Target, an ArsR family transcriptional regulator from Comamonas: MTDTEATRKNAKHLLYLMVNEELLRTGDGLDAESLGKVLERHGVGADAQQPTLDYACEQGWLRQGEGGELQITEAGFALD

Starting antibody Fv, heavy and light variable domains: VH: EVQLVESGAEVKKPGSSVKVSCKASGYTFDDYPMHWVRQAPGQGLEWMGGIFPGPGYAYYAQKFQGRVTITADESTSTAYMELSSLRSEDTAVYYCARDLRPSRPGLGVWGQGTTVTVSS VL: QSALTQPASVSGSLGQSVTISCTGTSSDVGDLGYVSWYQQHPGKAPNLMIYETKLQSGVSNRFSGSKSGNTASLTISGLQAEDEADYYCSSSARNSKLVFGGGTKLTVL

Backbone model:
């Protein structure tokens, strides 16, 4: 599994967790620290956390909100 | 066409284990959570757990924690559910089911069901 | 003891409407999350009818879903004989878990 493939899988899993563990919907979000804790609980170590968030933003699944939180977009909520 | 094909019926003794397989086809296996749901004769649906196959992380109903193990084999697009320490009340039809969408729950595709009979 | 409470049975006459409720408890589920409804005919696997408010492909628009507070509802209008089946709700629960309601047997007469 390449670093990019691992990062993609972690980002998709993060979107699943935001929707299904945190019960968030389109427009809802969490700050990066909280998302890092979600990732940490699921085996994504500190070095991989920021790349995962960056990847999700690059894909348009998350976007930065007014308060600095990362919010689920329509694309992230659909995720296909 | 998305399909989930489960392994055949099983007859087991109390105290043994059963492992049911669910072969997926027609989609990117790693991208969709897979769930296991059972139904005892004349009873309702009971969620046992699920797995997100990409990272390989499994989630379990509290009732089954410690007795159920859910795994996935990406190379064969197959999910597995193993239930140990079987008892007569584990007699049921065991379904695998896939979420309709990668991030949103809603079991849109179901296997045909695997009957497991536990008889003393 | 399901974390989602459904009536055990409901009945209605052909052409009428029925509503099946699904109510969560705050201790097990919290507020209802992502709610889905399934129809199951005898001897068959369940079939997803509605996830949230969206009808699945091939499902009649006689079926509709709604949610208010901690209760979701499935309404079936213009009842037909083939609607006689068992109906289950499901909801997302904390920590990436799902829960099912106990099921409702719909009798059409």
């Amino acid at each position: 599994m390449t670093d990019t493939e691992a990062t993609r899988k972690n980002a998709k899993h993060l979107l699943y967790l935001m929707v299904n563990e945190e019960l968030l919907r389109t427009g809802d979000g969490l700050d990066a620290e909280s998302l890092g804790k979600v990732l940490e609980r699921h085996g994504v170590g500190a070095d991989a956390q920021q790349p995962t968030l960056d990847y999700a933003c690059e894909q348009g699944w998350l976007r930065q909100g007014e308060g600095g939180e990362l919010q689920i977009t329509e694309a992230g909520f659909a995720l296909d | 066409e998305v399909q989930l094909v489960e392994s055949g019926a099983e007859v087991k003794k109390p105290g043994s284990s059963v492992k049911v397989s669910c072969k997926a086809s027609g989609y990117t296996f790693d991208d969709y959570p897979m769930h296991w749901v059972r139904q005892a004769p004349g009873q309702g649906l009971e969620w046992m757990g699920g797995i997100f196959p990409g990272p390989g992380y499994a989630y379990y109903a509290q009732k089954f924690q410690g007795r159920v193990t859910i795994t996935a084999d990406e190379s064969t697009s197959t999910a597995y559910m193993e239930l140990s320490s079987l008892r007569s009340e584990d007699t049921a039809v065991y379904y695998c089911a896939r979420d309709l969408r990668p991030s949103r729950p809603g079991l849109g595709v179901w296997g045909q069901g695997t009957t497991v009979t536990v008889s003393s | 003891q399901s974390a989602l409470t459904q009536p055990a049975s409901v009945s209605g006459s052909l052409g009428q409407s029925v509503t099946i409720s699904c109510t969560g408890t705050s201790s097990d589920v919290g507020d209802l999350g992502y709610v889905s409804w399934y129809q199951q005919h005898p001897g068959k696997a369940p079939n997803l009818m509605i996830y949230e408010t969206k009808l699945q492909s091939g499902v009649s628009n006689r079926f509709s879903g709604s949610k208010s507070g901690n209760t979701a509802s499935l309404t079936i209008s213009g009842l037909q004989a083939e609607d006689e089946a068992d109906y289950y709700c499901s909801s997302s629960a904390r920590n990436s878990k799902l829960v099912f309601g106990g099921g409702t047997k719909l009798t059409v007469l």

The site is mostly helical, running from target Lys9 through His13 and Tyr16 to the loop at Arg25, and taking in His42 and the C-terminal stretch from Gly76 to Asp80. Heavy CDR1 faces target Lys9 and Lys12, heavy CDR2 covers His13 and Tyr16, heavy CDR3 reaches Leu15 and the C-terminus, and the light chain meets Asn20 and Arg25.

Binder residues are labelled heavy or light, and numbering is sequential along each chain rather than by an antibody scheme. All structures and outcomes here are computed, with nothing measured in an assay. Each round is compared with the reference, meaning the best design so far.

In round 1, heavy Phe52→Ile makes a far weaker predicted binder than the starting reference. The phenylalanine ring lies against target Lys12, His13 and Tyr16, along one face of the helix. The isoleucine variant cannot be placed reliably on the target, so there are no new contacts to read. A plausible inference is that a smaller, branched side chain cannot cover the surface that the flat ring does.

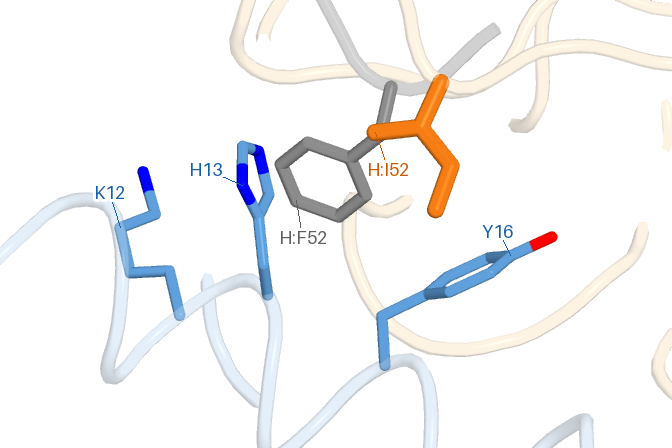
Heavy Phe52→Ile beside target Lys12, His13 and Tyr16, with the old side chain gray, the new one orange and target residues blue. Dashes in these pictures mark polar contacts in a single prediction; the text follows the consensus of the predictions, so the two can differ.

Round 2, heavy Gly54→Ala, yields a binder expected to grip the target less firmly than the reference. Both residues only graze target Lys9, so the contacts don't explain the drop. Glycine may allow a loop conformation that alanine makes less comfortable.

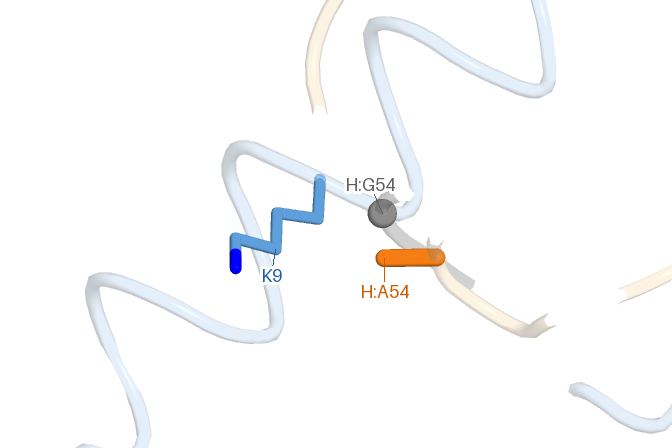
Heavy Gly54→Ala near target Lys9.

The predicted binding call for round 3, heavy Ser103→Val, is a gain. Serine sits against target Leu15 and Leu79 and hydrogen-bonds to the backbone of Gly76 and Phe77. Valine gives up those bonds but adds contact with target Tyr16 and Val19, keeping both leucines and its own backbone hydrogen bond to Asn20. Light Asn95 also gains a backbone bond with target Glu21. The pocket is largely hydrophobic, so filling it with a compact nonpolar group is probably worth more than the hydroxyl's bonds. This variant becomes the reference.

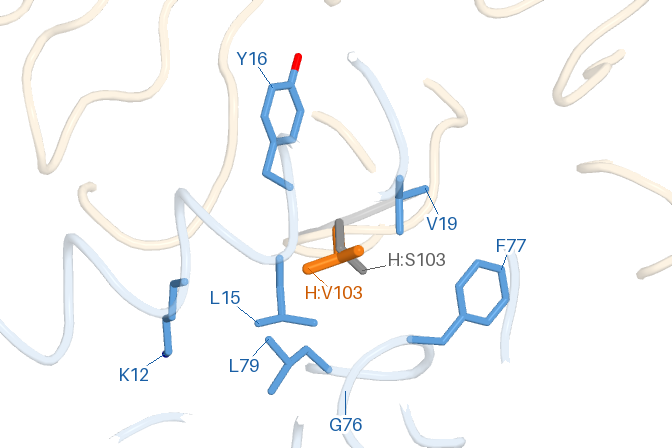
Heavy Ser103→Val among target Leu15, Tyr16, Val19, Gly76, Phe77 and Leu79.

Round 4 puts heavy Val103→Ile on the binder: computed binding is down against the reference. Isoleucine touches the same pocket residues and keeps the bond to target Asn20. Farther off, heavy Tyr57 gains hydrogen bonds to the backbone of target His42 and Gly43, while heavy Tyr59 leaves His42 and light Glu52 loses its salt bridge to target Arg25. The extra carbon may overfill the pocket and nudge the whole Fv. Valine stays.

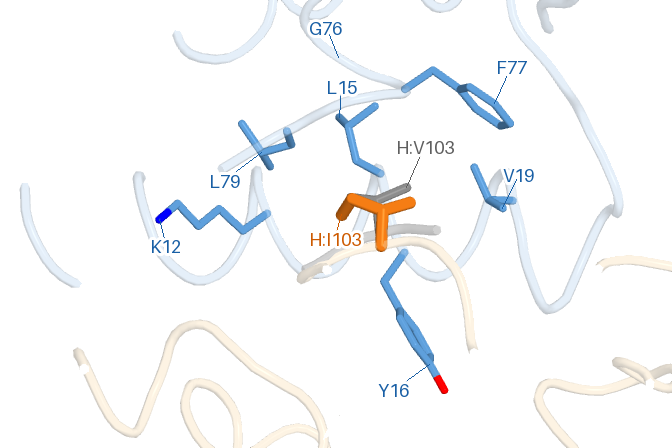
Heavy Val103→Ile among target Leu15, Tyr16, Val19 and Leu79.

Carrying heavy Val103→His in round 5, the binder is predicted to attach far less firmly. Histidine recovers serine's hydrogen bonds to target Gly76 and Phe77 and leans on Phe77 and Ala78, but it loses Leu15. Light Tyr34 also loses its bond to the backbone of target Leu24. The larger, polar ring seems unable to sit where valine does, and the recovered bonds do not compensate.

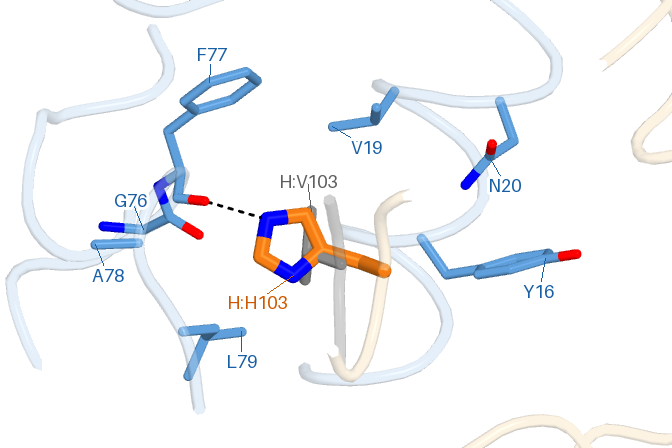
Heavy Val103→His with target Tyr16, Val19, Asn20 and Gly76 through Leu79.

In round 6, heavy Gly54→Asp + heavy Pro102→Lys + light Ala93→Asp is modelled as a far weaker binder than the reference. Beforehand, heavy Pro102 rests on target Leu79 and Asp80, heavy Gly54 skims target Lys9, and light Ala93 skims target Asn20 and Leu23. On paper, an aspartate near target Lys9 and a lysine near target Asp80 look complementary, yet no dependable bound structure emerges. The blame cannot be assigned to any one substitution.

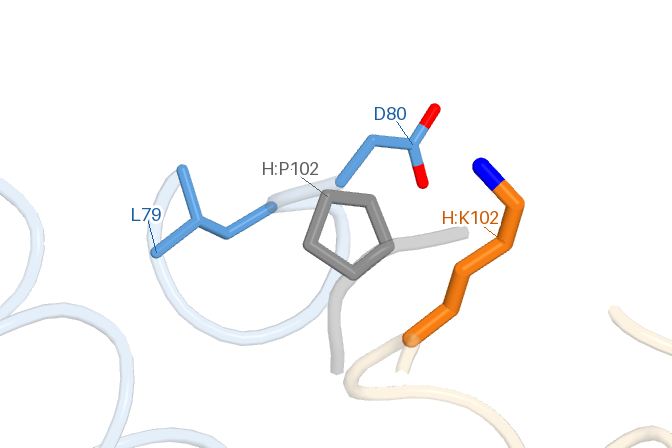
Heavy Pro102→Lys beside target Leu79 and Asp80.

Round 7, heavy Pro55→Thr, gives a binder predicted to hold the target more firmly. Proline simply rests against target His13, whereas threonine keeps that contact and adds a hydrogen bond to it. A small hydroxyl-bearing side chain suits an imidazole, and the gain comes even though light Arg94 loses contact with target Leu23 and light Asn95 loses its bond to target Glu21. Heavy Thr55 joins Val103 in the reference.

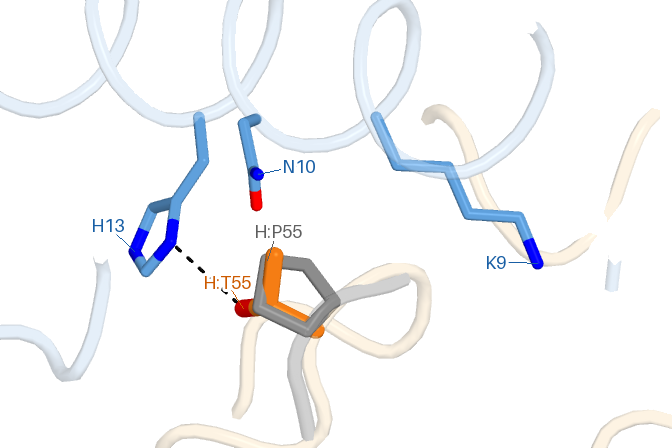
Heavy Pro55→Thr near target Lys9, Asn10 and His13.

For heavy Arg101→Ser in round 8, the computed call is essentially no change. Arginine forms a salt bridge with target Asp80, while serine only brushes Leu79. The bridge apparently adds little net benefit, as often happens when pairing two charges barely repays the cost of stripping their water. The reference keeps arginine.

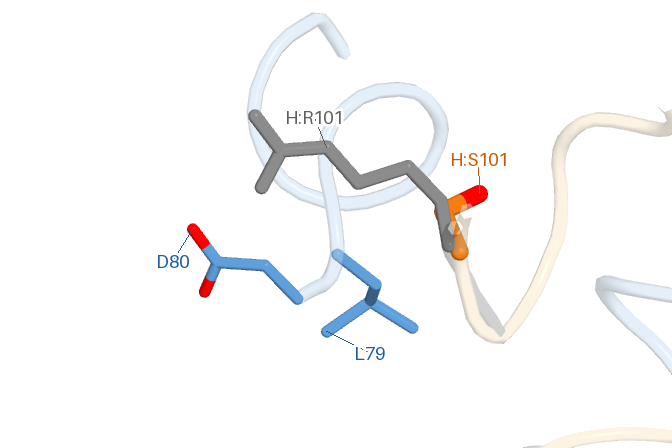
Heavy Arg101→Ser near target Leu79 and Asp80.

Round 9 brings heavy Asp31→Tyr: predicted binding falls relative to the reference. Aspartate both touches target Lys12 and forms a salt bridge with it, and tyrosine keeps only the touch. Unlike the pair in round 8, this one seems to matter, perhaps because target Arg8, Lys9 and Lys12 form a positive patch that favors an acid.

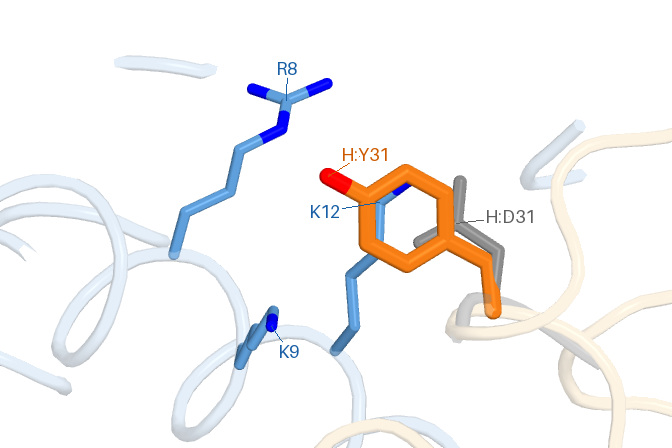
Heavy Asp31→Tyr facing target Arg8, Lys9 and Lys12.

With heavy Asp99→Asn + heavy Pro102→Ile + light Lys97→Ile in round 10, the binder is expected to attach more firmly. Heavy Ile102 keeps proline's contacts with target Leu79 and Asp80, reaches Lys12, and makes a backbone-to-backbone hydrogen bond with Leu79. Heavy position 99 only grazes target Tyr16 before and after, and light position 97 has no persistent contact either way. Elsewhere, heavy Arg101 settles against target Asp80, and the light Arg94 and Asn95 contacts lost in round 7 return.

Isoleucine offers a backbone NH that proline lacks, as well as a longer reach, which makes it a tempting explanation. It is never tested alone, though, and the two removed charges could act indirectly. All three substitutions enter the reference.

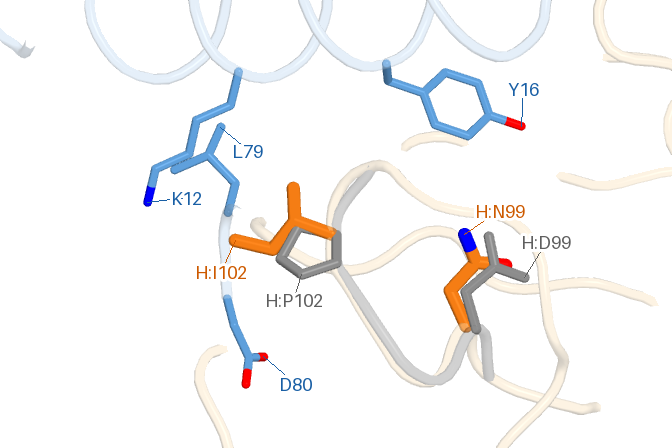
Heavy Pro102→Ile + heavy Asp99→Asn with target Lys12, Tyr16, Leu79 and Asp80.

In round 11, light Asn95→Gly is predicted to be about as effective a binder as the reference. The backbone bond with target Glu21 fades to a marginal contact, and neighboring light Ser96 loses its backbone bond with target Asn20. These bonds appear to contribute little overall. Asparagine is retained.

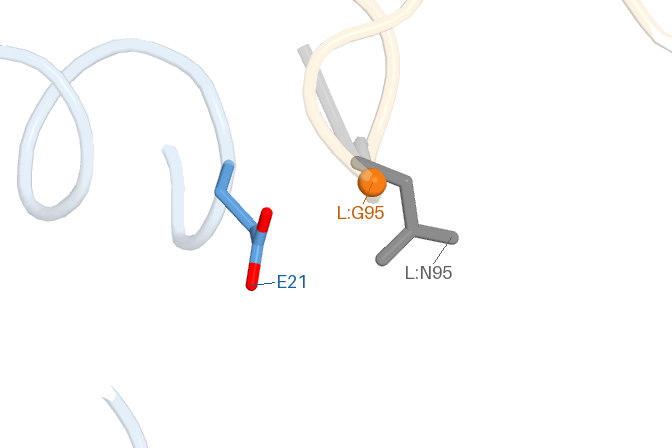
Light Asn95→Gly beside target Glu21.

Round 12, heavy Arg104→Gln, yields a modelled grip about as firm as the reference's. Both side chains lie against target Phe77. Glutamine adds a hydrogen bond to that residue's backbone, while light Tyr34 loses its bond to target Leu24. The two changes may cancel, and the positive charge looks dispensable. The substitution is not carried forward.

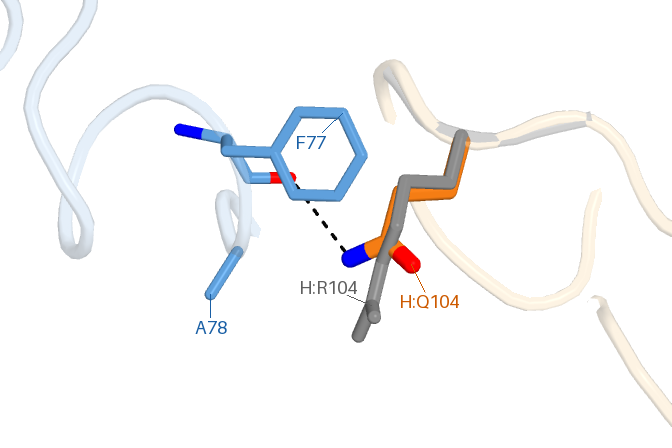
Heavy Arg104→Gln beside target Phe77 and Ala78.

The predicted call for round 13, heavy Tyr32→Leu + heavy Leu100→Arg + heavy Arg101→Ile, is a loss. All three original residues face target Asp80: heavy Tyr32 hydrogen-bonds to it, Leu100 brushes it and Arg101 pairs with its charge. Afterward, heavy Leu32 and Arg100 make no lasting contact, and Ile101 rests on target Ala78 and Asp80 without a salt bridge. Heavy Arg104 gains a bond to the backbone of target Phe77. Since round 8 tolerates losing the bridge in an earlier reference, the cost may lie in removing both polar partners of target Asp80, or in the new arginine. This round cannot separate them.

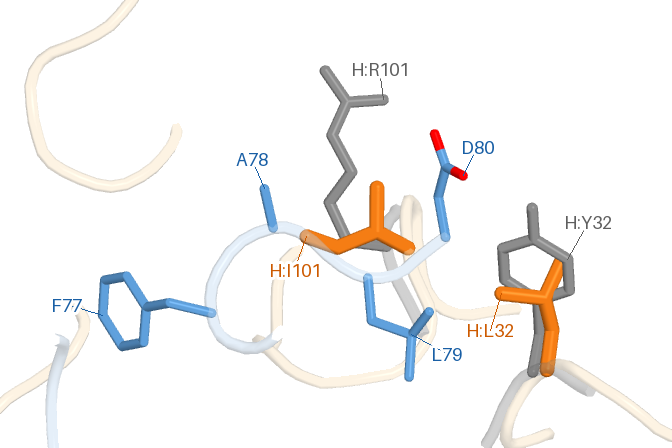
Heavy Arg101→Ile + heavy Tyr32→Leu with target Phe77 through Asp80.

Round 14 places heavy Thr55→Trp on the binder: computed binding is far below the reference. Tryptophan still hydrogen-bonds to target His13, adds a bond to Asn10, and reaches Leu17, His42 and Val44. Meanwhile heavy Phe52 loses target Lys12, and target His13 loses both its contact with heavy Tyr57 and its hydrogen bond from heavy Tyr59. The bulky indole probably makes its own contacts by displacing aromatics that already fit well.

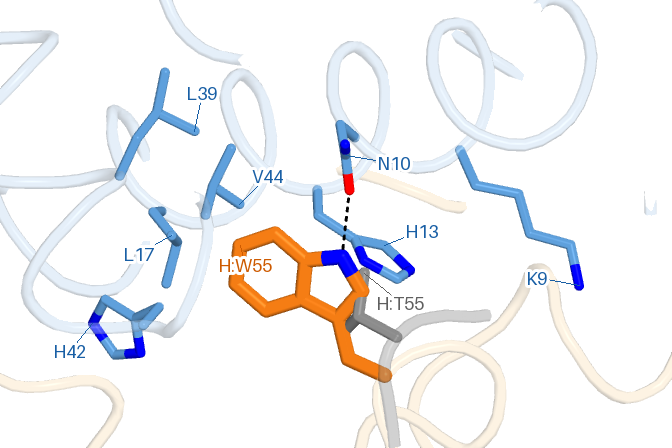
Heavy Thr55→Trp among target Asn10, His13, Leu17, His42 and Val44.

Carrying heavy Phe52→Trp + heavy Val103→Tyr + light Tyr34→Phe in round 15, the binder is predicted to attach much less firmly. Heavy Trp52 meets the same target residues as phenylalanine. Heavy Tyr103 keeps valine's contacts and spreads to target Lys12 and Gly76, while adjacent heavy Ile102 loses target Lys12 and its backbone bond with Leu79. Light Phe34 stays against target Val19, Arg25 and Phe77 but lacks the hydroxyl that bonds to Leu24. Crowding at heavy 103 would agree with rounds 4 and 5, although the other two substitutions may share the blame.

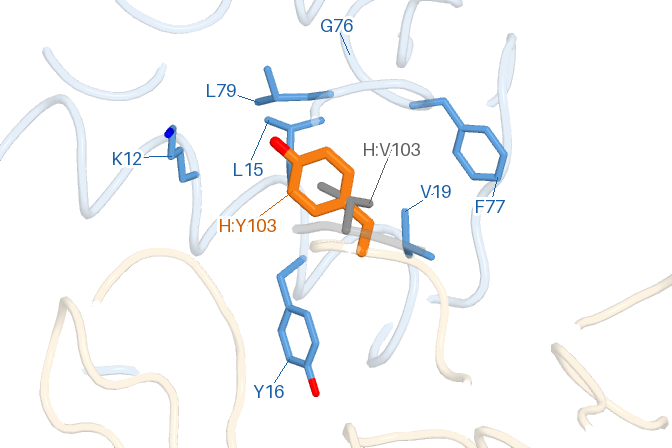
Heavy Val103→Tyr among target Lys12, Leu15, Tyr16, Val19, Gly76 and Leu79.

The best design overall is the one from round 10, predicted to bind far better than the start. It carries heavy Pro55→Thr + heavy Asp99→Asn + heavy Pro102→Ile + heavy Ser103→Val + light Lys97→Ile.

Its sequence: VH: EVQLVESGAEVKKPGSSVKVSCKASGYTFDDYPMHWVRQAPGQGLEWMGGIFPGTGYAYYAQKFQGRVTITADESTSTAYMELSSLRSEDTAVYYCARNLRIVRPGLGVWGQGTTVTVSS VL: QSALTQPASVSGSLGQSVTISCTGTSSDVGDLGYVSWYQQHPGKAPNLMIYETKLQSGVSNRFSGSKSGNTASLTISGLQAEDEADYYCSSSARNSILVFGGGTKLTVL

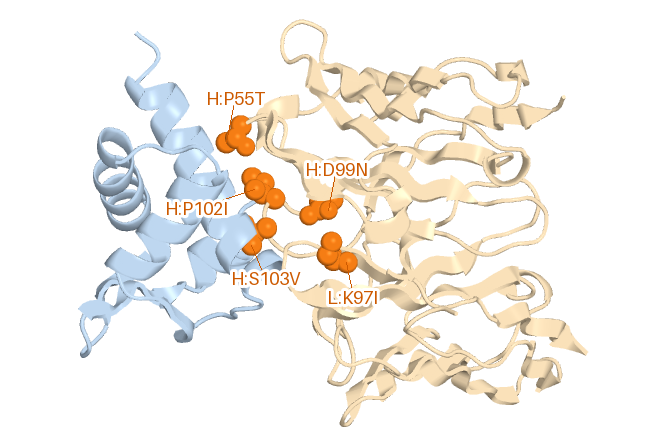
The whole final complex, with the target pale blue, the binder pale orange and side chains that differ from the start as orange spheres.

For this target, the predictions favor a close fit to the helix face and the hydrophobic pocket beside it. That means valine at heavy 103 against target Leu15, Tyr16, Val19 and Leu79, phenylalanine at heavy 52 across target Lys12, His13 and Tyr16, and a small hydrogen-bonding residue at heavy 55 that leaves room for heavy Tyr57 and Tyr59. They also favor an acid at heavy 31 opposite target Lys12. Heavy Ile102 is supported only together with heavy Asn99 and light Ile97, and keeping a polar partner for target Asp80 is a tentative preference. Heavy 101, heavy 104 and light 95 each tolerate the single substitution tried.

The predictions argue against anything larger than valine at heavy 103, a bulky ring at heavy 55, and replacing heavy Gly54. They also warn against adding contacts at one position when its neighbors must give up theirs.